User: The target is a globin domain-containing protein from Spirosomataceae.

Target sequence: MDARQILIIKHSWSYILLQSGQMEQMSALFYKTLFLDFPALKTLFHNDLAAQTRKFTDMMTFLVAHLQFPDELEGEMRALAQRHVAYGVHAVDYDLVGSVLLKTLARLLSERWTLELQTAWQTLYQTLSNAMQYNARQIL

Starting minibinder: MTEEERRRLRRILREARRRFRQYKREAEESGNYAPFDPEFGIFFGPPFIFAFKAADSDDFEDLVDNFLDLD

The two are predicted to dock like this:
Amino acid sequence: MDARQILIIKHSWSYILLQSGQMEQMSALFYKTLFLDFPALKTLFHNDLAAQTRKFTDMMTFLVAHLQFPDELEGEMRALAQRHVAYGVHAVDYDLVGSVLLKTLARLLSERWTLELQTAWQTLYQTLSNAMQYNARQIL
Amino acid sequence: MTEEERRRLRRILREARRRFRQYKREAEESGNYAPFDPEFGIFFGPPFIFAFKAADSDDFEDLVDNFLDLD
């Protein structure tokens, strides 16, 4: 990822954070889309949607804040990949979640969702997905 | 971006850090990390949530300053 891509990702996420109610809308769209694509996951969630929305928002905010410090994340990515392998998370699951995230951002940002912004978010997600799958393969 | 918006974003990031530290403590106390707790269901495979441990980073104010470095 280059500095321009990082900047427009930070800008788009900051815009969402500053808009009243948009994080709740983003989370609702994400979960709706996820459960349409993966109905079996629905039984894993409790009725506390506000807590789930806050956790999603916090994790995305922290990820975006770390975009310029990738080396600090690598050790934690290995530990996380090990747990995912132990619980049977597969490479296709990462691709499906990524597609849901991109669809959600496109719907929320609407006319602000440019090709440049889509490419930046797609590059971010693919970079993280590749690192997770690389670390998972090192276990096998 | 206005100075008011900058202060609001700084507050948002600090609140997110406090909640991340709480989420981590809850997982450690229960011993339940399976697959990021059902309440973290979006994490069953998403690589973008790997910042979980960074919430305990001594460099948090640097992260805030970097995030706020917007045009």

Every structure and outcome here is computed by a prediction model, and none is measured in an experiment.

The first mutant is P38M/P46Y. Binder P38 has no consistent target contact, and P46 only grazes target Y94. What happens?

Advisor: The pair is predicted to be tolerated. M38 meets target L44 and Y87, while Y46 reaches target L73, M77 and L128. There seems to be room for larger side chains, but filling it brings no clear gain, so the starting design remains the incumbent, the best so far.

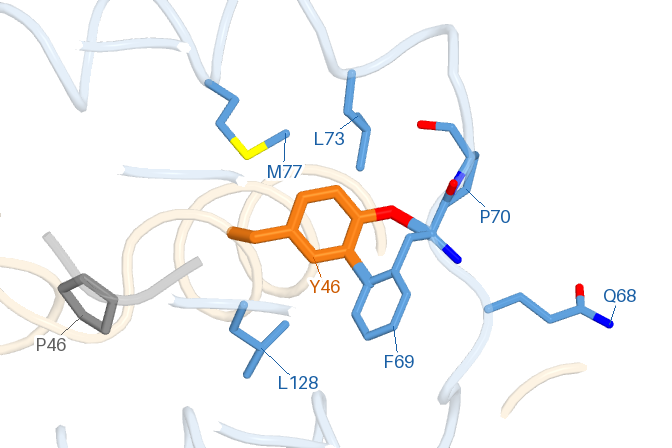
P46Y near target L73, M77 and L128, with the old binder laid onto the new pose, the old side chain gray, the new one orange and the target blue. Dashes in these pictures mark polar contacts in a single prediction; a bond that most other predictions lack is treated as absent in the text.

User: What about R19E/Y33H? R19 forms a salt bridge with target D58 and lies against the positively charged target R54. Y33 rests on target R83.

Advisor: This is predicted to be severely damaging, and no reliable pose emerges. Glutamate would replace the attraction to target D58 with repulsion, a plausible cause, though Y33H may contribute too.

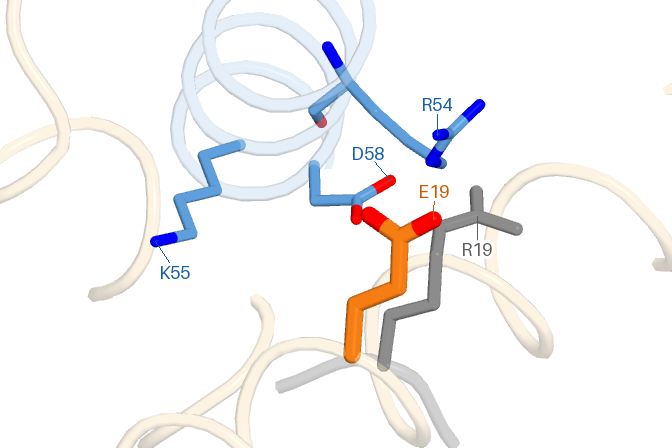
R19E laid onto the earlier design's pose, beside target R54, K55 and D58.

User: Next is A55G/L63Q. A55 has no regular partner, and binder L63 leans on target H66 and F69.

Advisor: The prediction is that it is damaging. Q63 hydrogen-bonds to target H66 but loses F69, and G55 just brushes target F62. A polar amide may be a poor trade for leucine beside an aromatic ring, and glycine may also loosen the second helix.

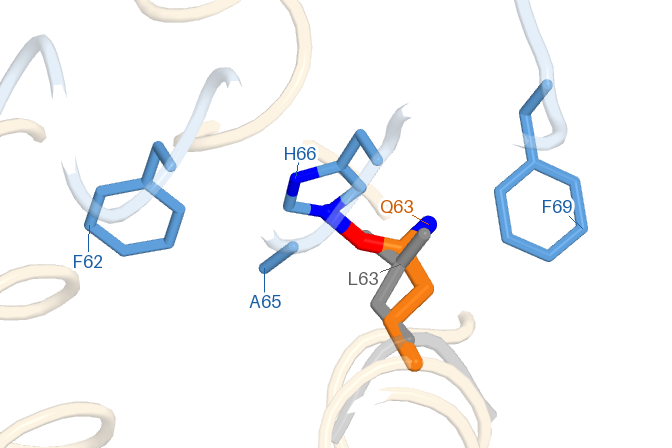
L63Q with target F62, A65, H66 and F69.

User: In A51G/L70M, A51 starts against target F62, and L70 against target K10 and H11. How does it fare?

Advisor: It is predicted to be advantageous and becomes the incumbent. M70 keeps both partners, adds target L7 and S14, and makes a backbone hydrogen bond to H11. G51 hardly meets target F62, while binder L63 now reaches that ring. Removing a methyl group may let the helices settle closer, and methionine's reach may help, but this pair cannot apportion the credit.

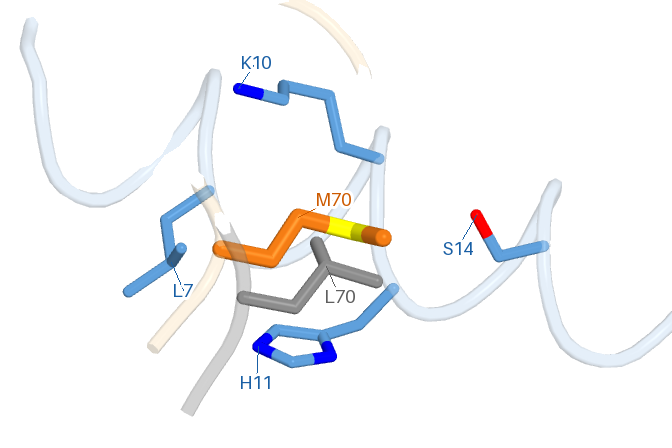
L70M among target L7, K10, H11 and S14.

User: And R17L/F36L? R17 skims target F62, and F36 skims target K55 and M59.

Advisor: Together they are predicted to be damaging. L17 presses on target F62, and L36 only brushes target Q52. The pose shifts, separating binder L13 from target T61 and binder A16 from F62. The new contact may come at the cost of the first helix's seating.

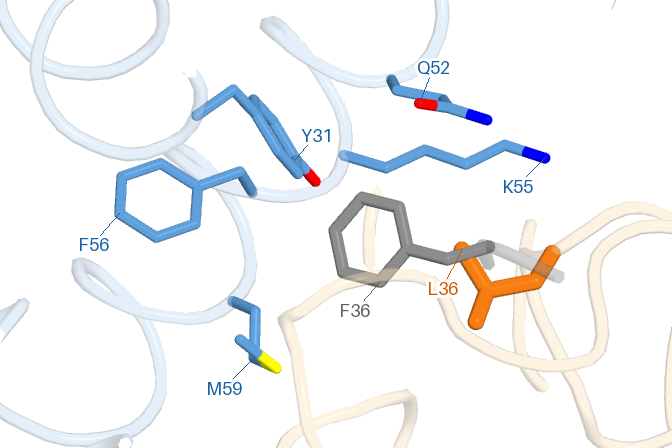
F36L with target Y31, Q52, K55, F56 and M59.

User: What does A16Y do? The alanine sits against target D58 and F62.

Advisor: Heavy damage is predicted. Tyrosine keeps those neighbors, adds target T61 and hydrogen-bonds to the backbone of target D58 and M59. However, binder L13 loses T61 and binder R19 loses target R54. The ring is probably too bulky for this close approach between helices.

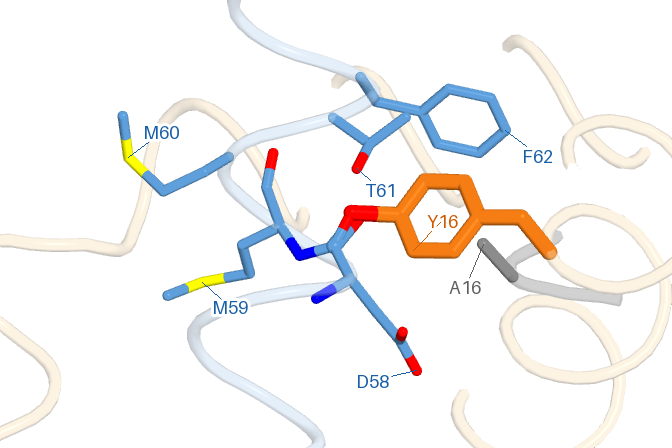
A16Y against target D58, M59, T61 and F62.

User: Consider E5V/P46I. E5 touches target L18, and in the incumbent P46 touches target M77, L80 and M132.

Advisor: These are predicted to be tolerated, leaving the incumbent in place. V5 still meets target L18, so that contact apparently needs no charge. I46 trades target L80 for L128, and binder F50 loses target E76 and M77, suggesting that contacts are simply redistributed.

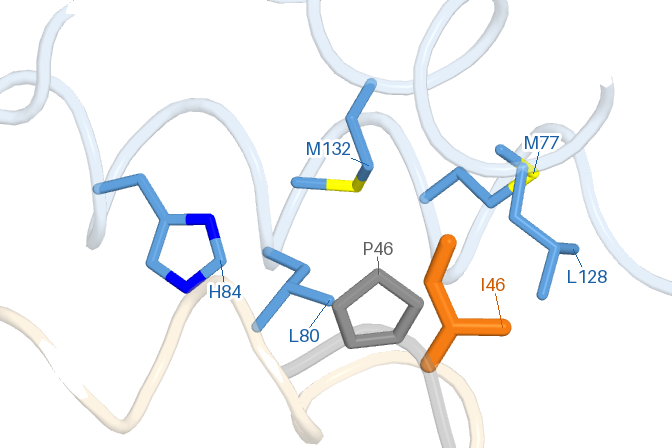
P46I with target M77, L80, L128 and M132.

User: How about F67N/M70L? F67 lies on target V64 and A65, while M70 spans target L7, K10, H11 and S14.

Advisor: The mutant is predicted to be strongly damaging. N67 hydrogen-bonds to target K10 and keeps A65 but loses V64. L70 loses only S14 among its partners. Giving up a large hydrophobic ring seems the likelier cause, although neither substitution is isolated.

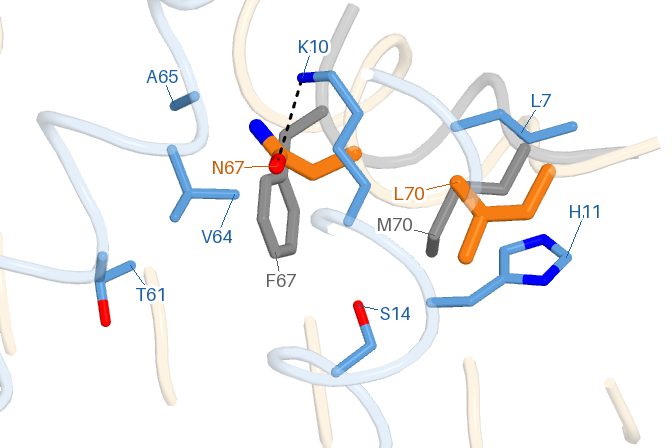
F67N/M70L with target L7, K10, H11, S14, V64 and A65.

User: Now Y23F/F48L. Y23 contacts target K55 and D58, hydrogen-bonding to the latter, and F48 contacts target M59.

Advisor: The combination is predicted to be tolerated and is not carried forward. F23 keeps target K55 but loses D58, and L48 still meets M59. Binder I49 gains target L73 and M77, which may offset the missing hydrogen bond.

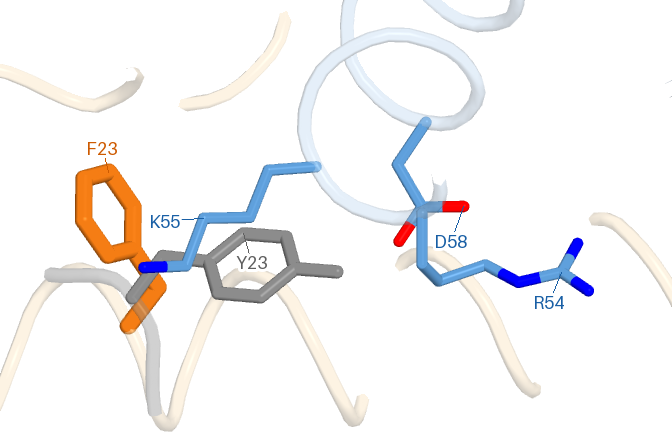
Y23F beside target R54, K55 and D58.

User: What of P35Q/F43L? P35 lightly touches target Q52 and K55, and F43 rests on target V97.

Advisor: Both together are predicted to be tolerated, with no change of incumbent. Q35 has no lasting contact, while L43 retains target V97 and adds F45. Leucine seems an adequate hydrophobic replacement here.

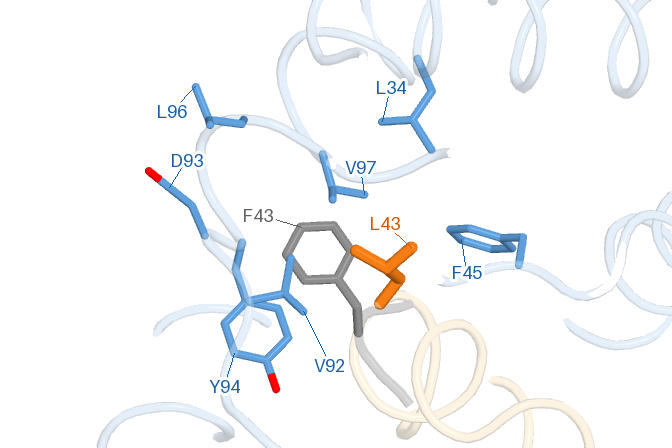
F43L near target F45, Y94 and V97.

User: Take E5L/R17A. E5 lies against target L18, and R17 is at the fringe of target F62.

Advisor: This pair is predicted to be very damaging. L5 keeps target L18 and A17 contacts F62, but the pose moves and binder L13 again loses target T61. Since valine is accepted at position 5, and R17L accompanies a similar shift, suspicion falls on losing the arginine.

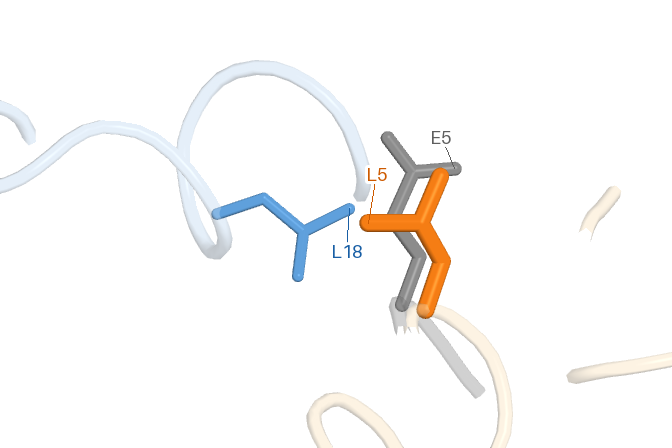
E5L beside target L18.

User: What about R17Y alone, replacing that same marginal contact with target F62?

Advisor: It too is predicted to be damaging. Y17 lies against target F62, the pose shifts, and binder L13 and A16 lose their partners. Leucine, alanine and tyrosine all engage F62 in a displaced pose, so arginine may help preserve the helix's placement despite making so little contact.

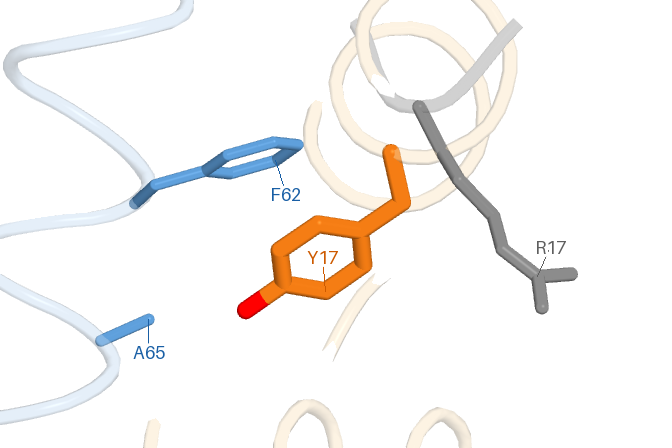
R17Y with target F62 and A65.

User: And P46L, where proline meets target M77, L80 and M132?

Advisor: Leucine is predicted to be tolerated, and the incumbent stands. It keeps all three and adds target L128, while binder F50 loses target E76 and M77. As with isoleucine, extra bulk here appears to come at a neighbor's expense.

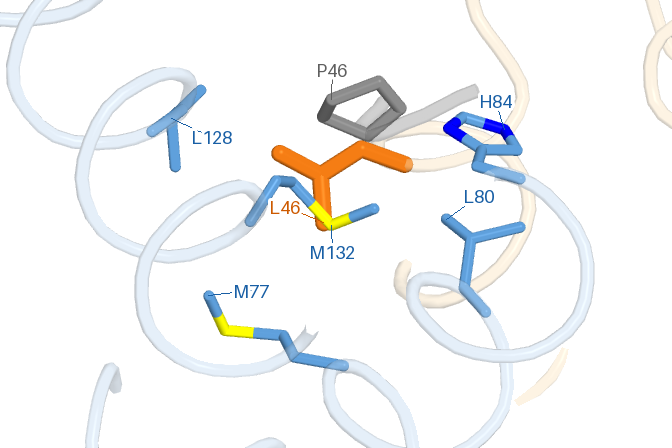
P46L among target M77, L80, L128 and M132.

User: What happens with P47F? This proline touches target M59 and L63.

Advisor: The substitution is predicted to be advantageous, and it joins A51G/L70M in the incumbent. F47 keeps both partners and extends to target L80, L128 and M132, while binder F40 gains target F30 and Y31. The ring probably fills a hydrophobic pocket that proline leaves partly empty. Removing a proline may also suit the helix.

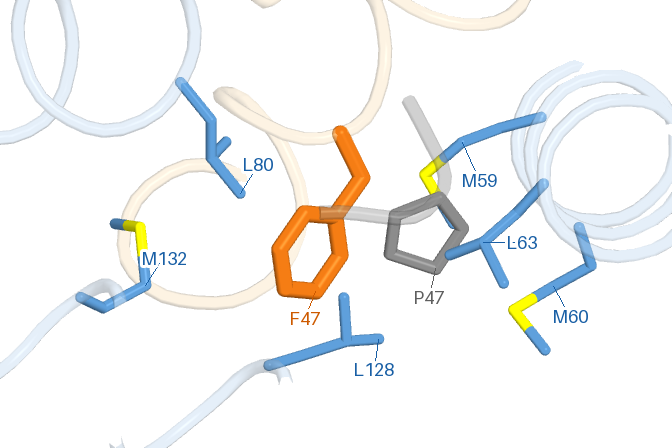
P47F with target M59, L63, L80, L128 and M132.

User: Next comes I49E/G51A. I49 rests on target E76, and G51 makes only faint contact with target F62.

Advisor: The predicted effect is damaging. E49 touches target L80, forms a salt bridge with R83 and hydrogen-bonds to H84, and A51 presses on target F62. Elsewhere, binder P35 loses target K55 and binder D37 loses its hydrogen bond to target Q52. The new polar contacts apparently fail to compensate, though either substitution could be responsible.

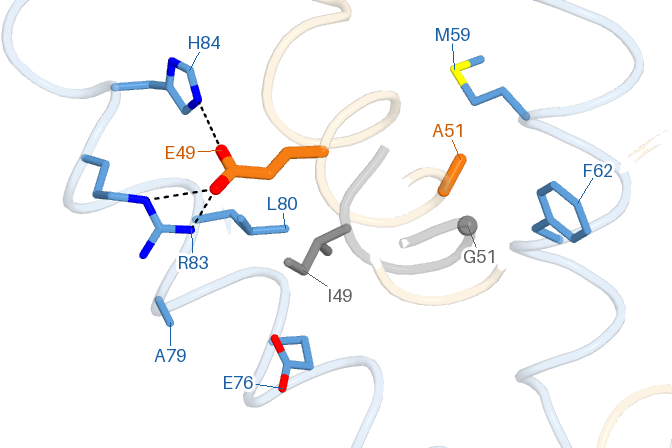
I49E/G51A with target F62, E76, L80, R83 and H84.

User: How does K53R fare? K53 lies against target E72 and E76, with a salt bridge to E76.

Advisor: Arginine is predicted to be tolerated but is not kept. It forms salt bridges with both glutamates, and either positive side chain seems to satisfy this acidic patch.

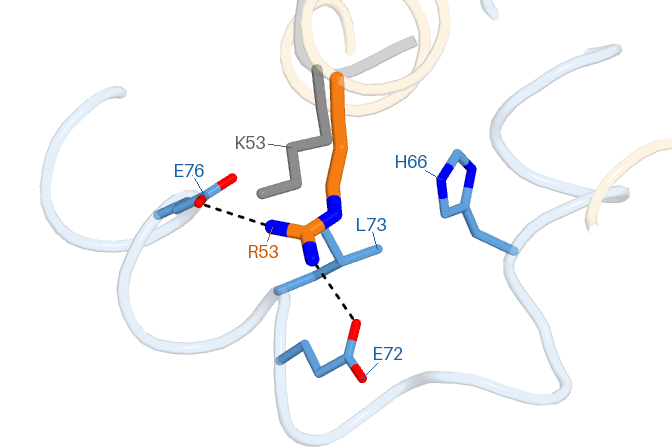
K53R near target H66, E72, L73 and E76.

User: What about G51A by itself, with the glycine just grazing target F62?

Advisor: It is predicted to be severely damaging. A51 contacts target F62, but binder F50 loses that ring, F47 loses target M132 and I49 loses target E76. One methyl group seems enough to hold the helix away from its pocket. This supports a role for glycine in the earlier A51G/L70M gain, although F47 is now present too.

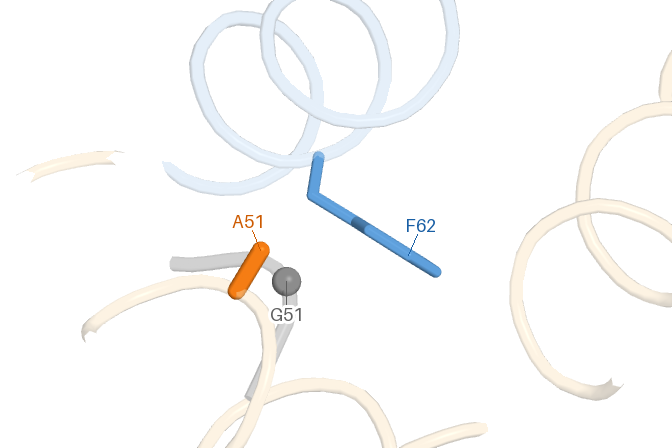
G51A beside target F62.

User: And Y23F alone? Y23 still touches target K55 and hydrogen-bonds to D58.

Advisor: On this incumbent it is predicted to be damaging. F23 keeps only target K55, and the nearby binder loop loses contacts with target Q52, K55 and F56. The hydroxyl may help anchor this region. Its loss is tolerated alongside F48L before P47F, so its value seems to depend on context.

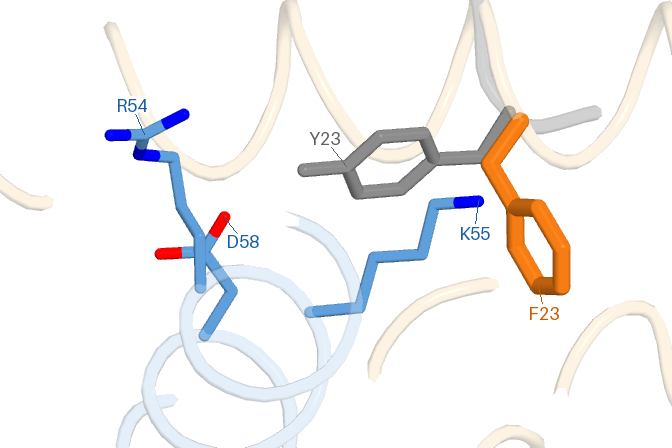
Y23F with target R54, K55 and D58.

User: What does I42P/G45A do? I42 brushes target Y87 and V89, and G45 has no consistent partner.

Advisor: The pair is predicted to be tolerated, so the incumbent stays. P42 meets target L44, Y87 and V89, and A45 meets target H84. Binder F40 loses target F30 and Y31, so gains and losses may cancel.

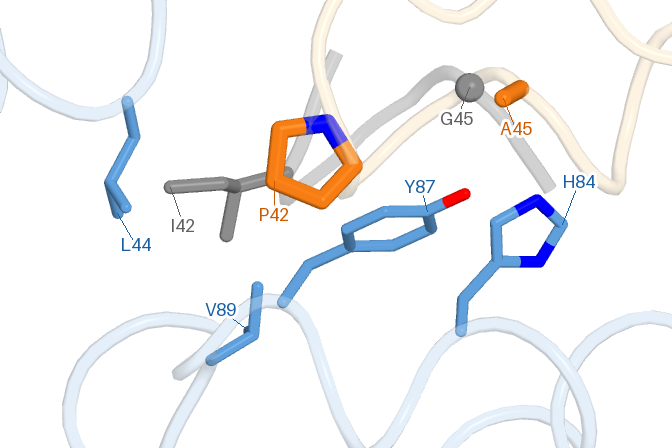
I42P/G45A with target L44, H84, Y87 and V89.

User: Which design is best overall, and what does this target want?

Advisor: The best carries P47F/A51G/L70M. It is predicted to be far better than the start, with a confidently modelled interface, though actual binding is unknown.

Final sequence: MTEEERRRLRRILREARRRFRQYKREAEESGNYAPFDPEFGIFFGPFFIFGFKAADSDDFEDLVDNFLDMD

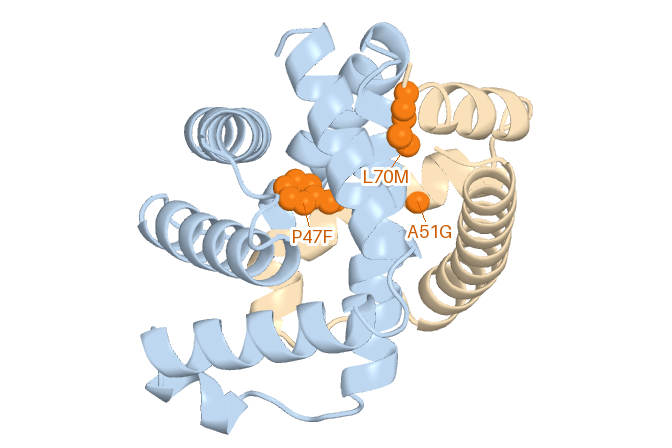
The whole final complex, with the target pale blue, the binder pale orange and side chains that differ from the start as orange spheres.

The predictions favor a hydrophobic second helix seated deep in the target. Binder F47 fills the space among target M59, L63, L80, L128 and M132, supported by binder F40, F44 and F50. Position 51 favors glycine beside target F62. Position 46 accepts several hydrophobic residues, and position 53 suits lysine or arginine facing target E72 and E76.

On the first helix, the predictions favor a small residue at 16, arginine at 17, and R19 and Y23 as polar partners for target D58. Toward the binder's C-terminus they favor hydrophobic L63, F67 and M70, though that evidence comes from paired substitutions.

They disfavor bulk at 16, even alanine at 51, replacing R17 and probably a negative charge at 19. Trading the hydrophobic side chains at 63 or 67 for polar ones also looks costly, even when a new hydrogen bond appears.